Substitutions in a nanobody against a Paracoccus cupin protein

The target was the (S)-ureidoglycine aminohydrolase cupin domain-containing protein of Paracoccus seriniphilus: MSLLKKIDLSEAGDPVPSKCAPEKLIAGDPDFLTWAFDDTGDGHIRTGIWEATPGENHSIKGEMFEFCHLLDGVIEVTEEGHDPRIFRKGDSFIMKPGYRGIWKTIETVRKIYVIVG

The starting nanobody, numbered sequentially rather than by an antibody scheme, was: EVQLVESGGGLVQPGGSLRLSCAASGRTRSIQTFGWFRQAPGKGRELVASIFTYLDLTYYPDSVEGRFTISRDNAKRMVYLQMNSLRAEDTAVYYCAANLDPDGYAPHYYWGQGTQVTVSS

Predicted complex (target, then binder):
């Protein structure tokens, strides 16, 4: 069985639609889509593609680490106690364990993510 | 893996109170949100309380606001639902749920088996 996986939407199954948890919602009514490409260790390492329409929500990692690479869209990410930052198509960033902030989707965003923890 | 076990259900008169408990075991440090859901016969599951483990943010729908309170005890790995001023419409199977998805884009949900709450005179 191959241990190499290509992240390719043309080979993915249907996405799973979801909504922002109501306790995390700040503004708007964003719709989420998730293509889960891999799950190693019963949720320990999760890799996929995620899409969100405009909206604003809390983003809190707890003990988890997350890598993001934006495939499209515009977001404003504001870490607690820090100035807002804009990320766009082609940008990559990480949110380390303990991160607390606000995720604002300005233009419908699509990203590759890796979550560890 | 996460396992959830509910207890505390039973028969109660209108206006009464019950406290539901949910014991969590396994990889519980990754849980972002605990929730209580209920399901009456012939209906879908309905969220009645949730708590975000890192900010103590809670949510209640209007149907239970002011009557239900979710709380947790990290040391005991327990989640509770205090239900007061119970009404006949609160009759349902109540489920504890855990969500490991920090922002709702890689859902990883675990459910308990449910505990019956019956409110009748």
């Amino acid at each position: 069985m191959s241990l190499l996986k290509k992240i390719d939407l043309s080979e993915a199954g249907d996405p799973v639609p979801s909504k922002c948890a109501p306790e995390k919602l700040i503004a708007g009514d964003p719709d989420f889509l998730t293509w889960a490409f891999d799950d190693t260790g019963d949720g320990h390492i999760r890799t996929g593609i995620w899409e969100a329409t405009p909206g604003e929500n809390h983003s809190i990692k707890g003990e988890m680490f997350e890598f993001c690479h934006l495939l499209d869209g515009v977001i404003e990410v504001t870490e607690e106690g820090h100035d807002p930052r804009i990320f766009r198509k082609g940008d990559s960033f990480i949110m380390k364990p303990g991160y607390r902030g606000i995720w604002k989707t300005i233009e419908t965003v699509r990203k590759i993510y890796v979550i560890v923890g | 893996e996460v396992q959830l076990v509910e207890s505390g259900g039973g028969l109660v008169q209108p206006g009464g109170s019950l406290r539901l408990s949910c014991a969590a075991s396994g990889r519980t440090r990754s849980i972002q949100t605990f929730g209580w859901f209920r399901q009456a016969p012939g209906k879908g599951r309905e969220l009645v309380a949730s708590i975000f483990t890192y900010l103590d943010l809670t949510y209640y729908p209007d149907s239970v606001e002011g009557r239900f309170t979710i709380s947790r005890d990290n040391a005991k790995r327990m989640v509770y639902l205090q239900m007061n001023s119970l009404r006949a419409e609160d009759t349902a199977v109540y489920y504890c749920a855990a969500n490991l998805d920090p922002d709702g884009y890689a859902p990883h949900y675990y459910w308990g088996q449910g505990t019956q709450v019956t409110v009748s005179s």

The site on the target combined a short helix (P22, E23, K24), a strand running from I60 into the K61 to M64 loop, and a sheet surface bearing W50, E66, K111, Y113 and I115. The binder's CDR2 lay against the helix and I60, CDR3 reached onto the sheet, and CDR1 met target E23, D42 and E63. All the structures and binding effects here, however plausible, were computed rather than measured.

The first mutant, Y59V, shortened a CDR2 tyrosine that rested on target P22. In a word, the prediction was neutral. Valine touched target E23 instead, and binder T33 lost its hydrogen bond to that glutamate. New hydrogen bonds elsewhere may have compensated. The starting sequence remained the working design.

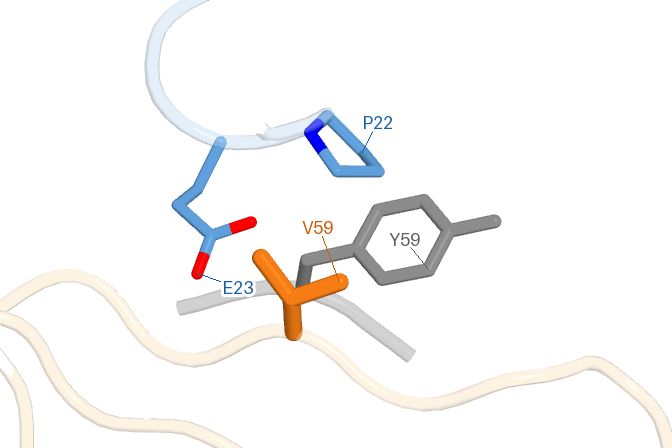
Y59V beside target P22 and E23, with the old side chain gray, the new one orange and target residues blue. Dashes in these pictures mark polar contacts in a single prediction; only those that persist from model to model count as bonds in the text.

F52M replaced a CDR2 ring lying against target E23, K24 and I60. The resulting binder was predicted to be as tight as the working design, and was not kept. Methionine reached the same residues, so a flexible hydrophobic side chain could apparently stand in for the ring.

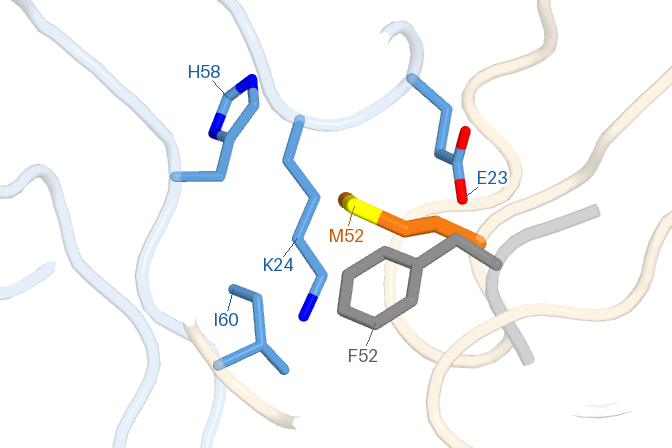
F52M among target E23, K24, H58 and I60.

Y59N put a small amide in place of the tyrosine over target P22. This mutant was expected to bind much as the working design did. Asparagine kept the proline contact, and although binder T33 again lost its bond to target E23, the ring seemed dispensable in this background. Tyrosine stayed.

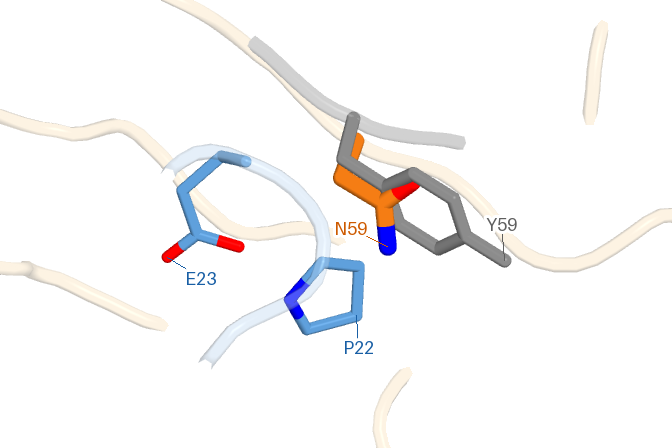
Y59N beside target P22 and E23.

L57Y enlarged a CDR2 leucine that only grazed target E23 and H58. The takeaway was that predicted binding held steady. Tyrosine settled against E23, but binder T33 lost its bond there and binder F52 left target I60. Gains and losses probably cancelled, and the substitution was dropped.

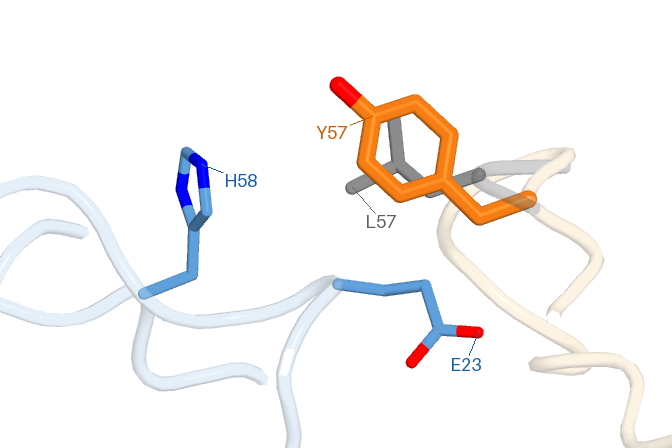
L57Y beside target E23 and H58.

R29H removed a CDR1 arginine that lay against target E63 and formed a salt bridge with it. Neutral was the word for the computed result. Histidine kept the packing without the bridge, while binder D103 gained a bridge to target K24. Either the original pair was worth little or the new one offset it. Arginine was retained.

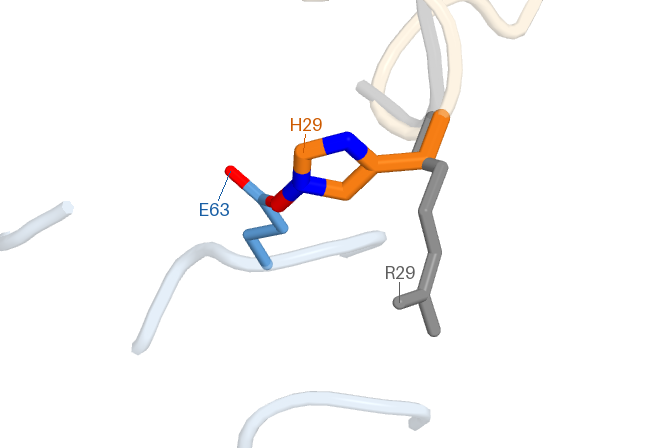
R29H near target E63, with the old binder laid onto the new pose.

P102T and Y110N came together in CDR3. The proline had touched target M64 and made a backbone hydrogen bond to target K24, and the tyrosine had bonded to target D42. The double mutant was modelled as about as tight as the working design. Threonine lay against target K61, asparagine found no lasting partner, and binder P107 met target S18. The old contacts looked replaceable, but neither substitution went forward.

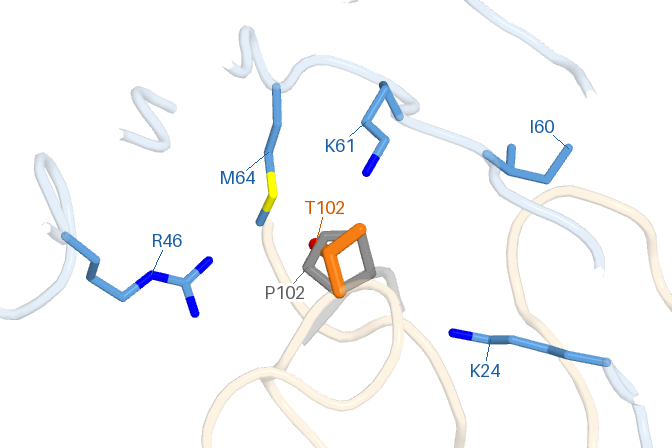
P102T among target K24, R46, I60, K61 and M64.

R27F replaced a CDR1 arginine hydrogen-bonded to the backbone of target D42. The mutant was predicted to bind about as avidly as the working design. Phenylalanine made no consistent contact, and binder R29 left target E63 while binder S30 bonded to it. The loop seemed able to trade partners cheaply, and R27 stayed.

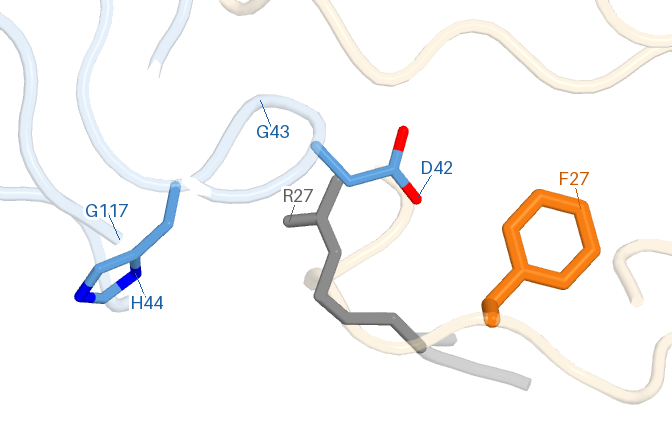
R27F with target D42, G43, H44 and G117.

S30D put a charge on a CDR1 position that had only brushed target M64 and G117. Here the upshot was that predicted binding improved, and D30 entered the working design. The aspartate sat near target E63, a like charge, so its own contacts did not explain the gain. Binder L57 newly met target H58, perhaps reflecting a small change in seating.

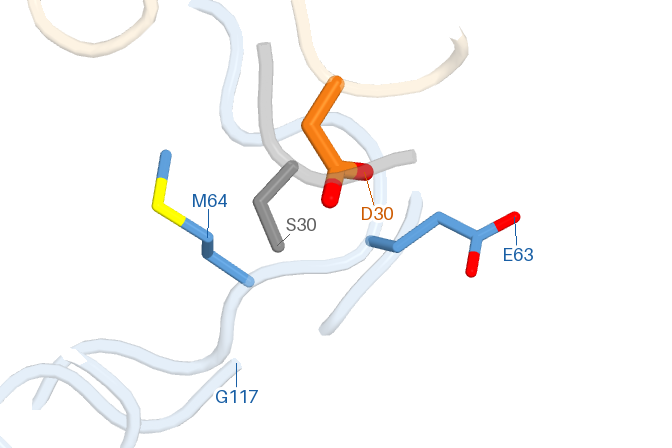
S30D with target E63, M64 and G117.

Y54F and Y59I changed two CDR2 tyrosines, the first lying on target I60 and G62, the second on target P22 and E23. In a word, the prediction was worse, and both were discarded. F54 kept its predecessor's packing and added target K61, but I59 hardly reached the target, and binder S50 and F52 both lost hold of E23. A disturbed grip on the helix was a plausible cause, despite new contacts elsewhere, though neither substitution could be blamed alone.

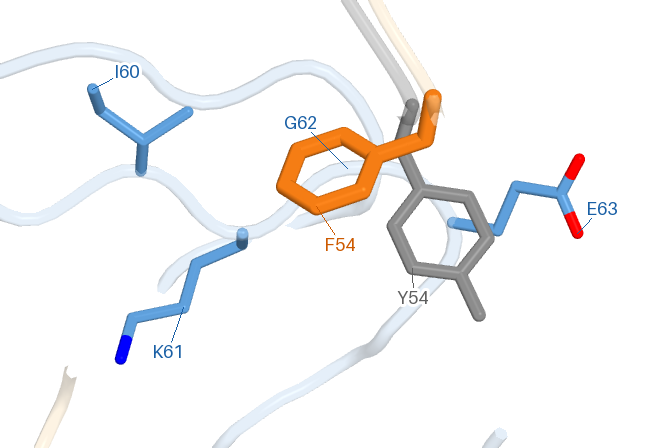
Y54F along target I60 to E63, with the old binder laid onto the new pose.

L57I was paired with D103S. The CDR2 leucine had rested on target H58, and the CDR3 aspartate had formed salt bridges with target K24 and K61. The resulting binder was computed to be tighter than the working design, and both were carried forward. Isoleucine touched target E23 as well as H58, binder F52 also reached H58, and serine sat lightly by target K61, E66 and I115. Better CDR2 packing may have helped, as may removing an acid that had started out near E66, but the two effects could not be separated.

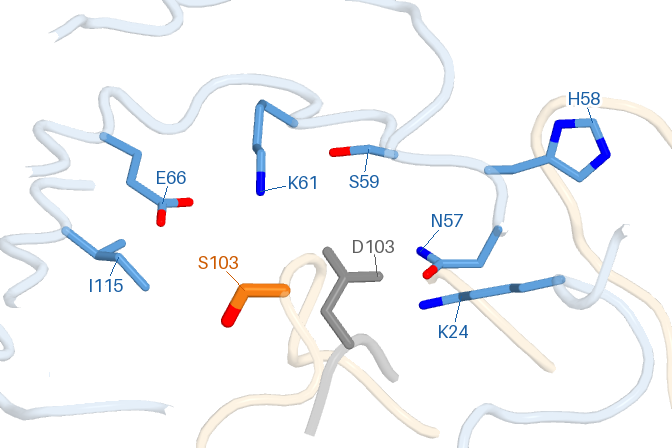
D103S among target residues including K24, K61, E66 and I115.

L100R replaced a CDR3 leucine in glancing contact with target M64. The mutant was expected to bind more avidly, and became the working design. Arginine touched M64 no more firmly, but binder D30 now packed against target E63 and bonded to its backbone, and binder P102 reached target I115. Binder Y105 lost a backbone bond to target T34. The benefit appeared to be indirect.

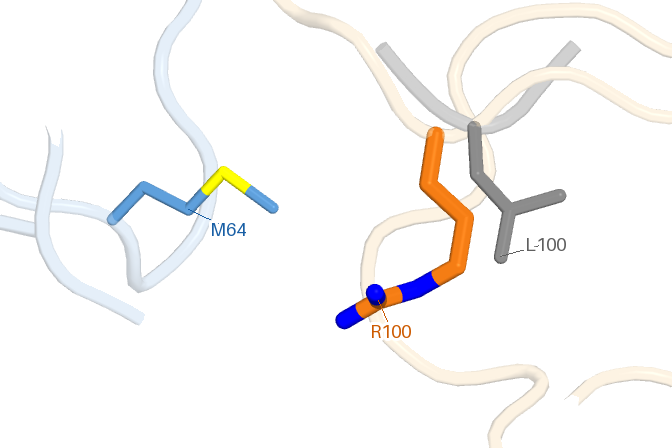
L100R beside target M64.

G104E added a side chain to a CDR3 glycine that skimmed target S18, F32, T34 and W50. The takeaway was that predicted binding deteriorated, so glycine stayed. Glutamate lay against F32 and made a backbone bond to S18, contacts that did not account for the loss. The loop may have needed glycine's small size or backbone freedom.

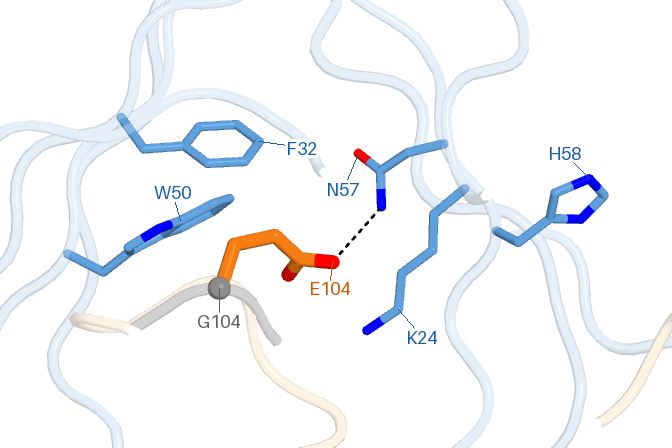
G104E with target K24, F32, W50, N57 and H58.

D30A trimmed the aspartate that by now lay against target G62 and E63 and bonded to the E63 backbone. The one-word summary of the prediction was worse. Alanine lost those contacts and merely grazed target M64, suggesting that the aspartate's hold on this loop outweighed any charge repulsion. D30 was kept.

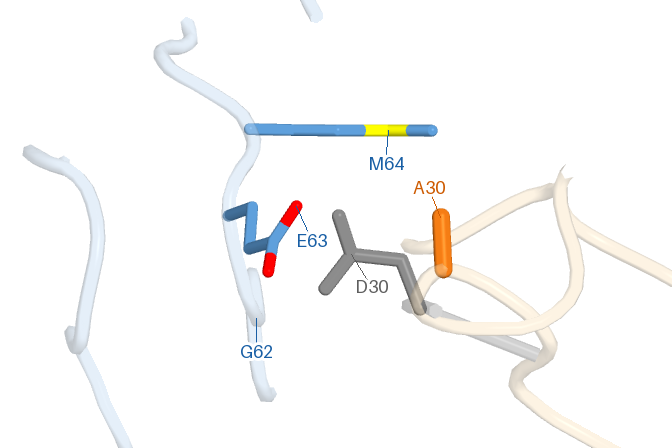
D30A beside target G62, E63 and M64.

Y105F removed the hydroxyl from a CDR3 tyrosine that nestled among target W50, E66, K111 and Y113, hydrogen-bonding to E66 and K111. This binder was predicted to be looser than the working design, and was set aside. Phenylalanine lost both bonds and lay against target T34, Y113 and I115. The hydroxyl, able both to donate and to accept a hydrogen bond, probably anchored the ring at the charged pair.

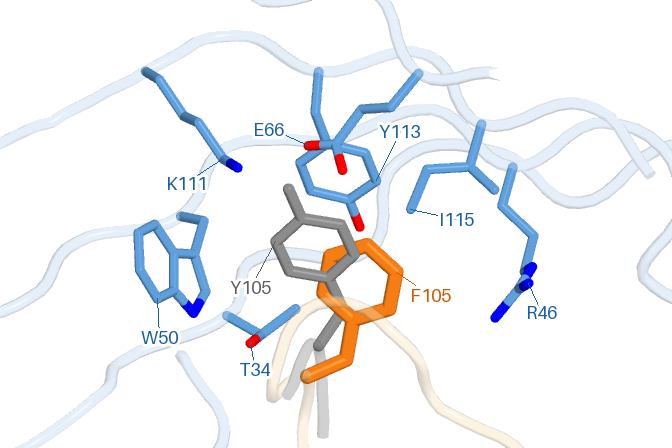
Y105F among target residues including T34, W50, E66, K111 and Y113.

A106D replaced a CDR3 alanine that touched target V16 and T34 and made a backbone bond to T34. The mutant was expected to bind more avidly than the working design, and took its place. Aspartate had no persistent partner, but binder Y105 recovered its backbone bond to T34. The gain may have come from better seating of that neighbour.

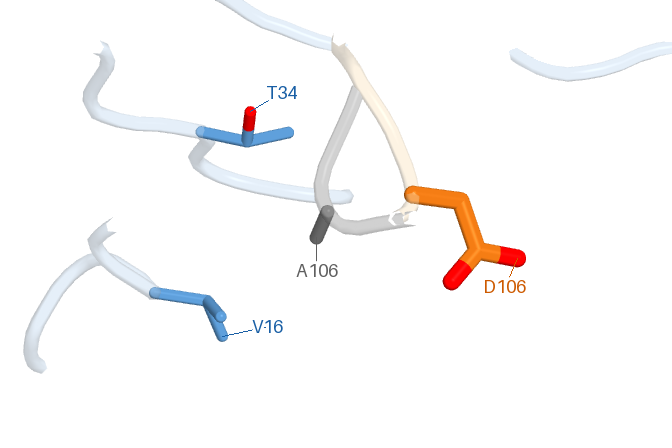
A106D beside target V16 and T34.

Y59L returned to the tyrosine covering target P22 and E23. The upshot was that predicted binding deteriorated sharply, and tyrosine stayed. No reliable bound arrangement emerged, leaving no contacts to interpret. Since valine and asparagine had been tolerated earlier, loss of the ring alone was an insufficient explanation. Leucine's shape or the changed background could have mattered.

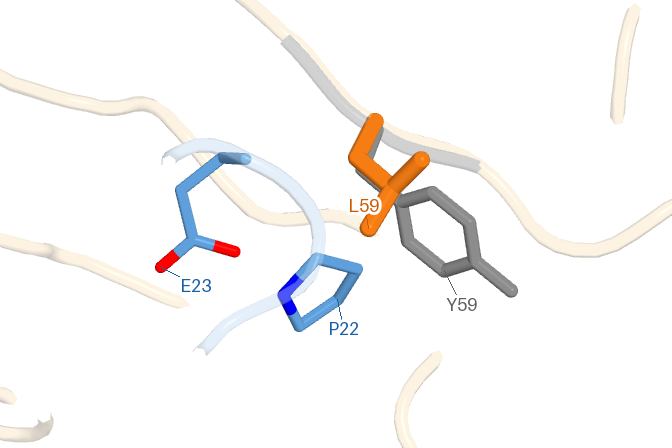
Y59L by target P22 and E23, with the variant laid onto the earlier design's pose.

L55R put a charge in place of a CDR2 leucine resting on target H58 and I60. Put briefly, the prediction was far worse, and leucine was retained. Arginine left that patch for a salt bridge with target E80. Binder Y54 also bonded to E80, losing its contact with target G62 and its backbone bond to the target's R100, while binder D30 lost its bond to target E63. The new bridge apparently could not repay the disruption.

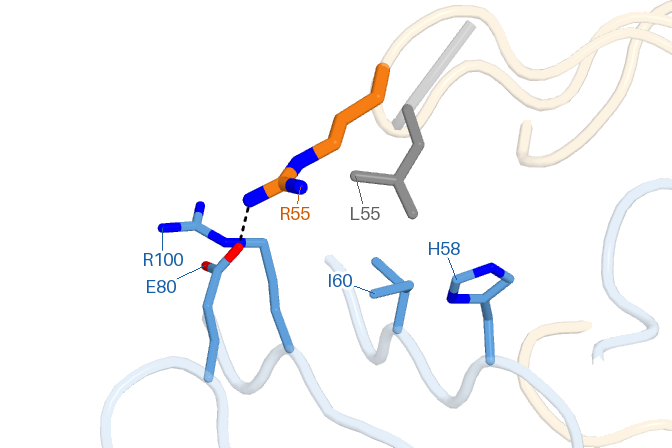
L55R with target H58, I60, E80 and R100.

G104Y placed a ring at the glycine whose backbone now bonded to target W50. The resulting binder was modelled as far looser than the working design, and was rejected. The new tyrosine packed against target W50, E66 and K111 and bonded to the latter two, the partners of binder Y105. The pose shifted, binder D101 lost its bond to target K24, and binder P102 left target K61 and M64. As with glutamate, a large side chain here seemed hard for the loop to accommodate.

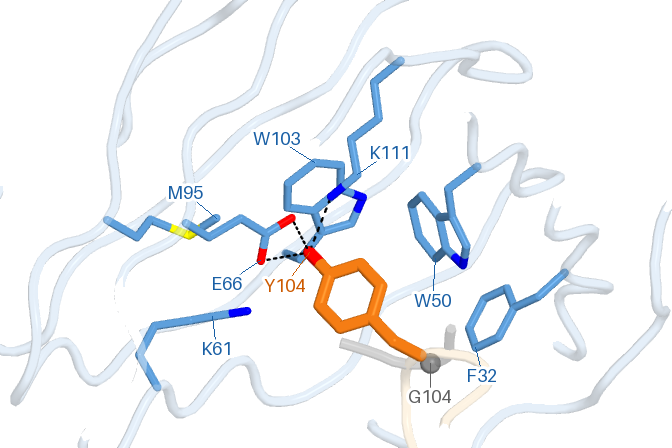
G104Y among target residues including F32, W50, K61, E66 and K111.

R27P replaced the CDR1 arginine, which at this stage only brushed target G117. The mutant was predicted to bind much as the working design did, and was not adopted. Proline made no lasting contact, consistent with a peripheral position that had also tolerated phenylalanine.

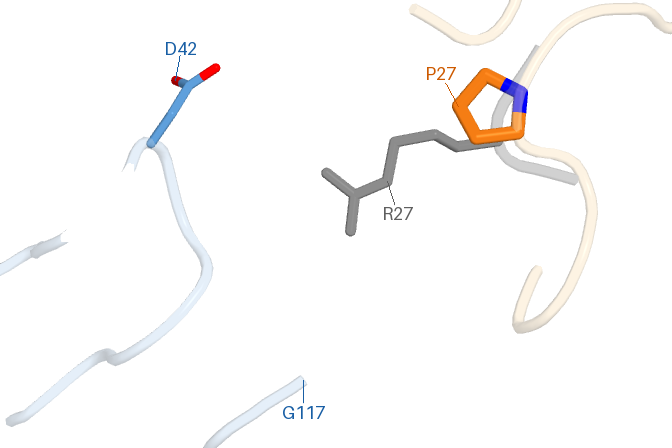
R27P with target D42 and G117.

The best design carried S30D, L57I, L100R, D103S and A106D. It had a confidently modelled interface and was predicted to bind far better than the start. Its sequence was: EVQLVESGGGLVQPGGSLRLSCAASGRTRDIQTFGWFRQAPGKGRELVASIFTYLDITYYPDSVEGRFTISRDNAKRMVYLQMNSLRAEDTAVYYCAANRDPSGYDPHYYWGQGTQVTVSS

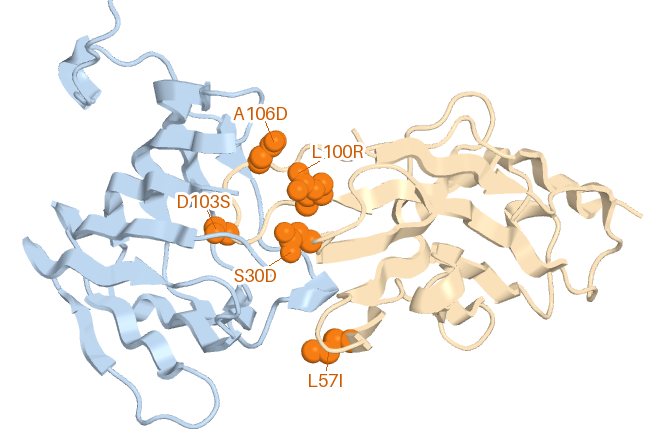
The whole final complex, with the target pale blue, the binder pale orange and the side chains that differ from the start as orange spheres.

The predictions favored a binder with tyrosine at 105, its ring on the target's sheet and its hydroxyl bonded to target E66 and K111, preceded by glycine at 104. In CDR2 they favored hydrophobic and aromatic cover of the target's helix, H58 and I60, supplied by binder F52, Y54, L55, I57 and Y59. Methionine could serve at 52, while tyrosine was the safest choice at 59. In CDR1, aspartate at 30 suited the target's E63 loop better than serine or alanine, whereas 27 and 29 tolerated the changes tried. Binder R100 and D106 helped with little direct contact, and S103 was favored in company with I57.

The things to avoid, on these predictions, were a large side chain at binder position 104, loss of the hydroxyl at 105, arginine at 55 and leucine at 59. A new salt bridge or hydrogen bond was a poor bargain when making it pulled neighbouring residues off the target.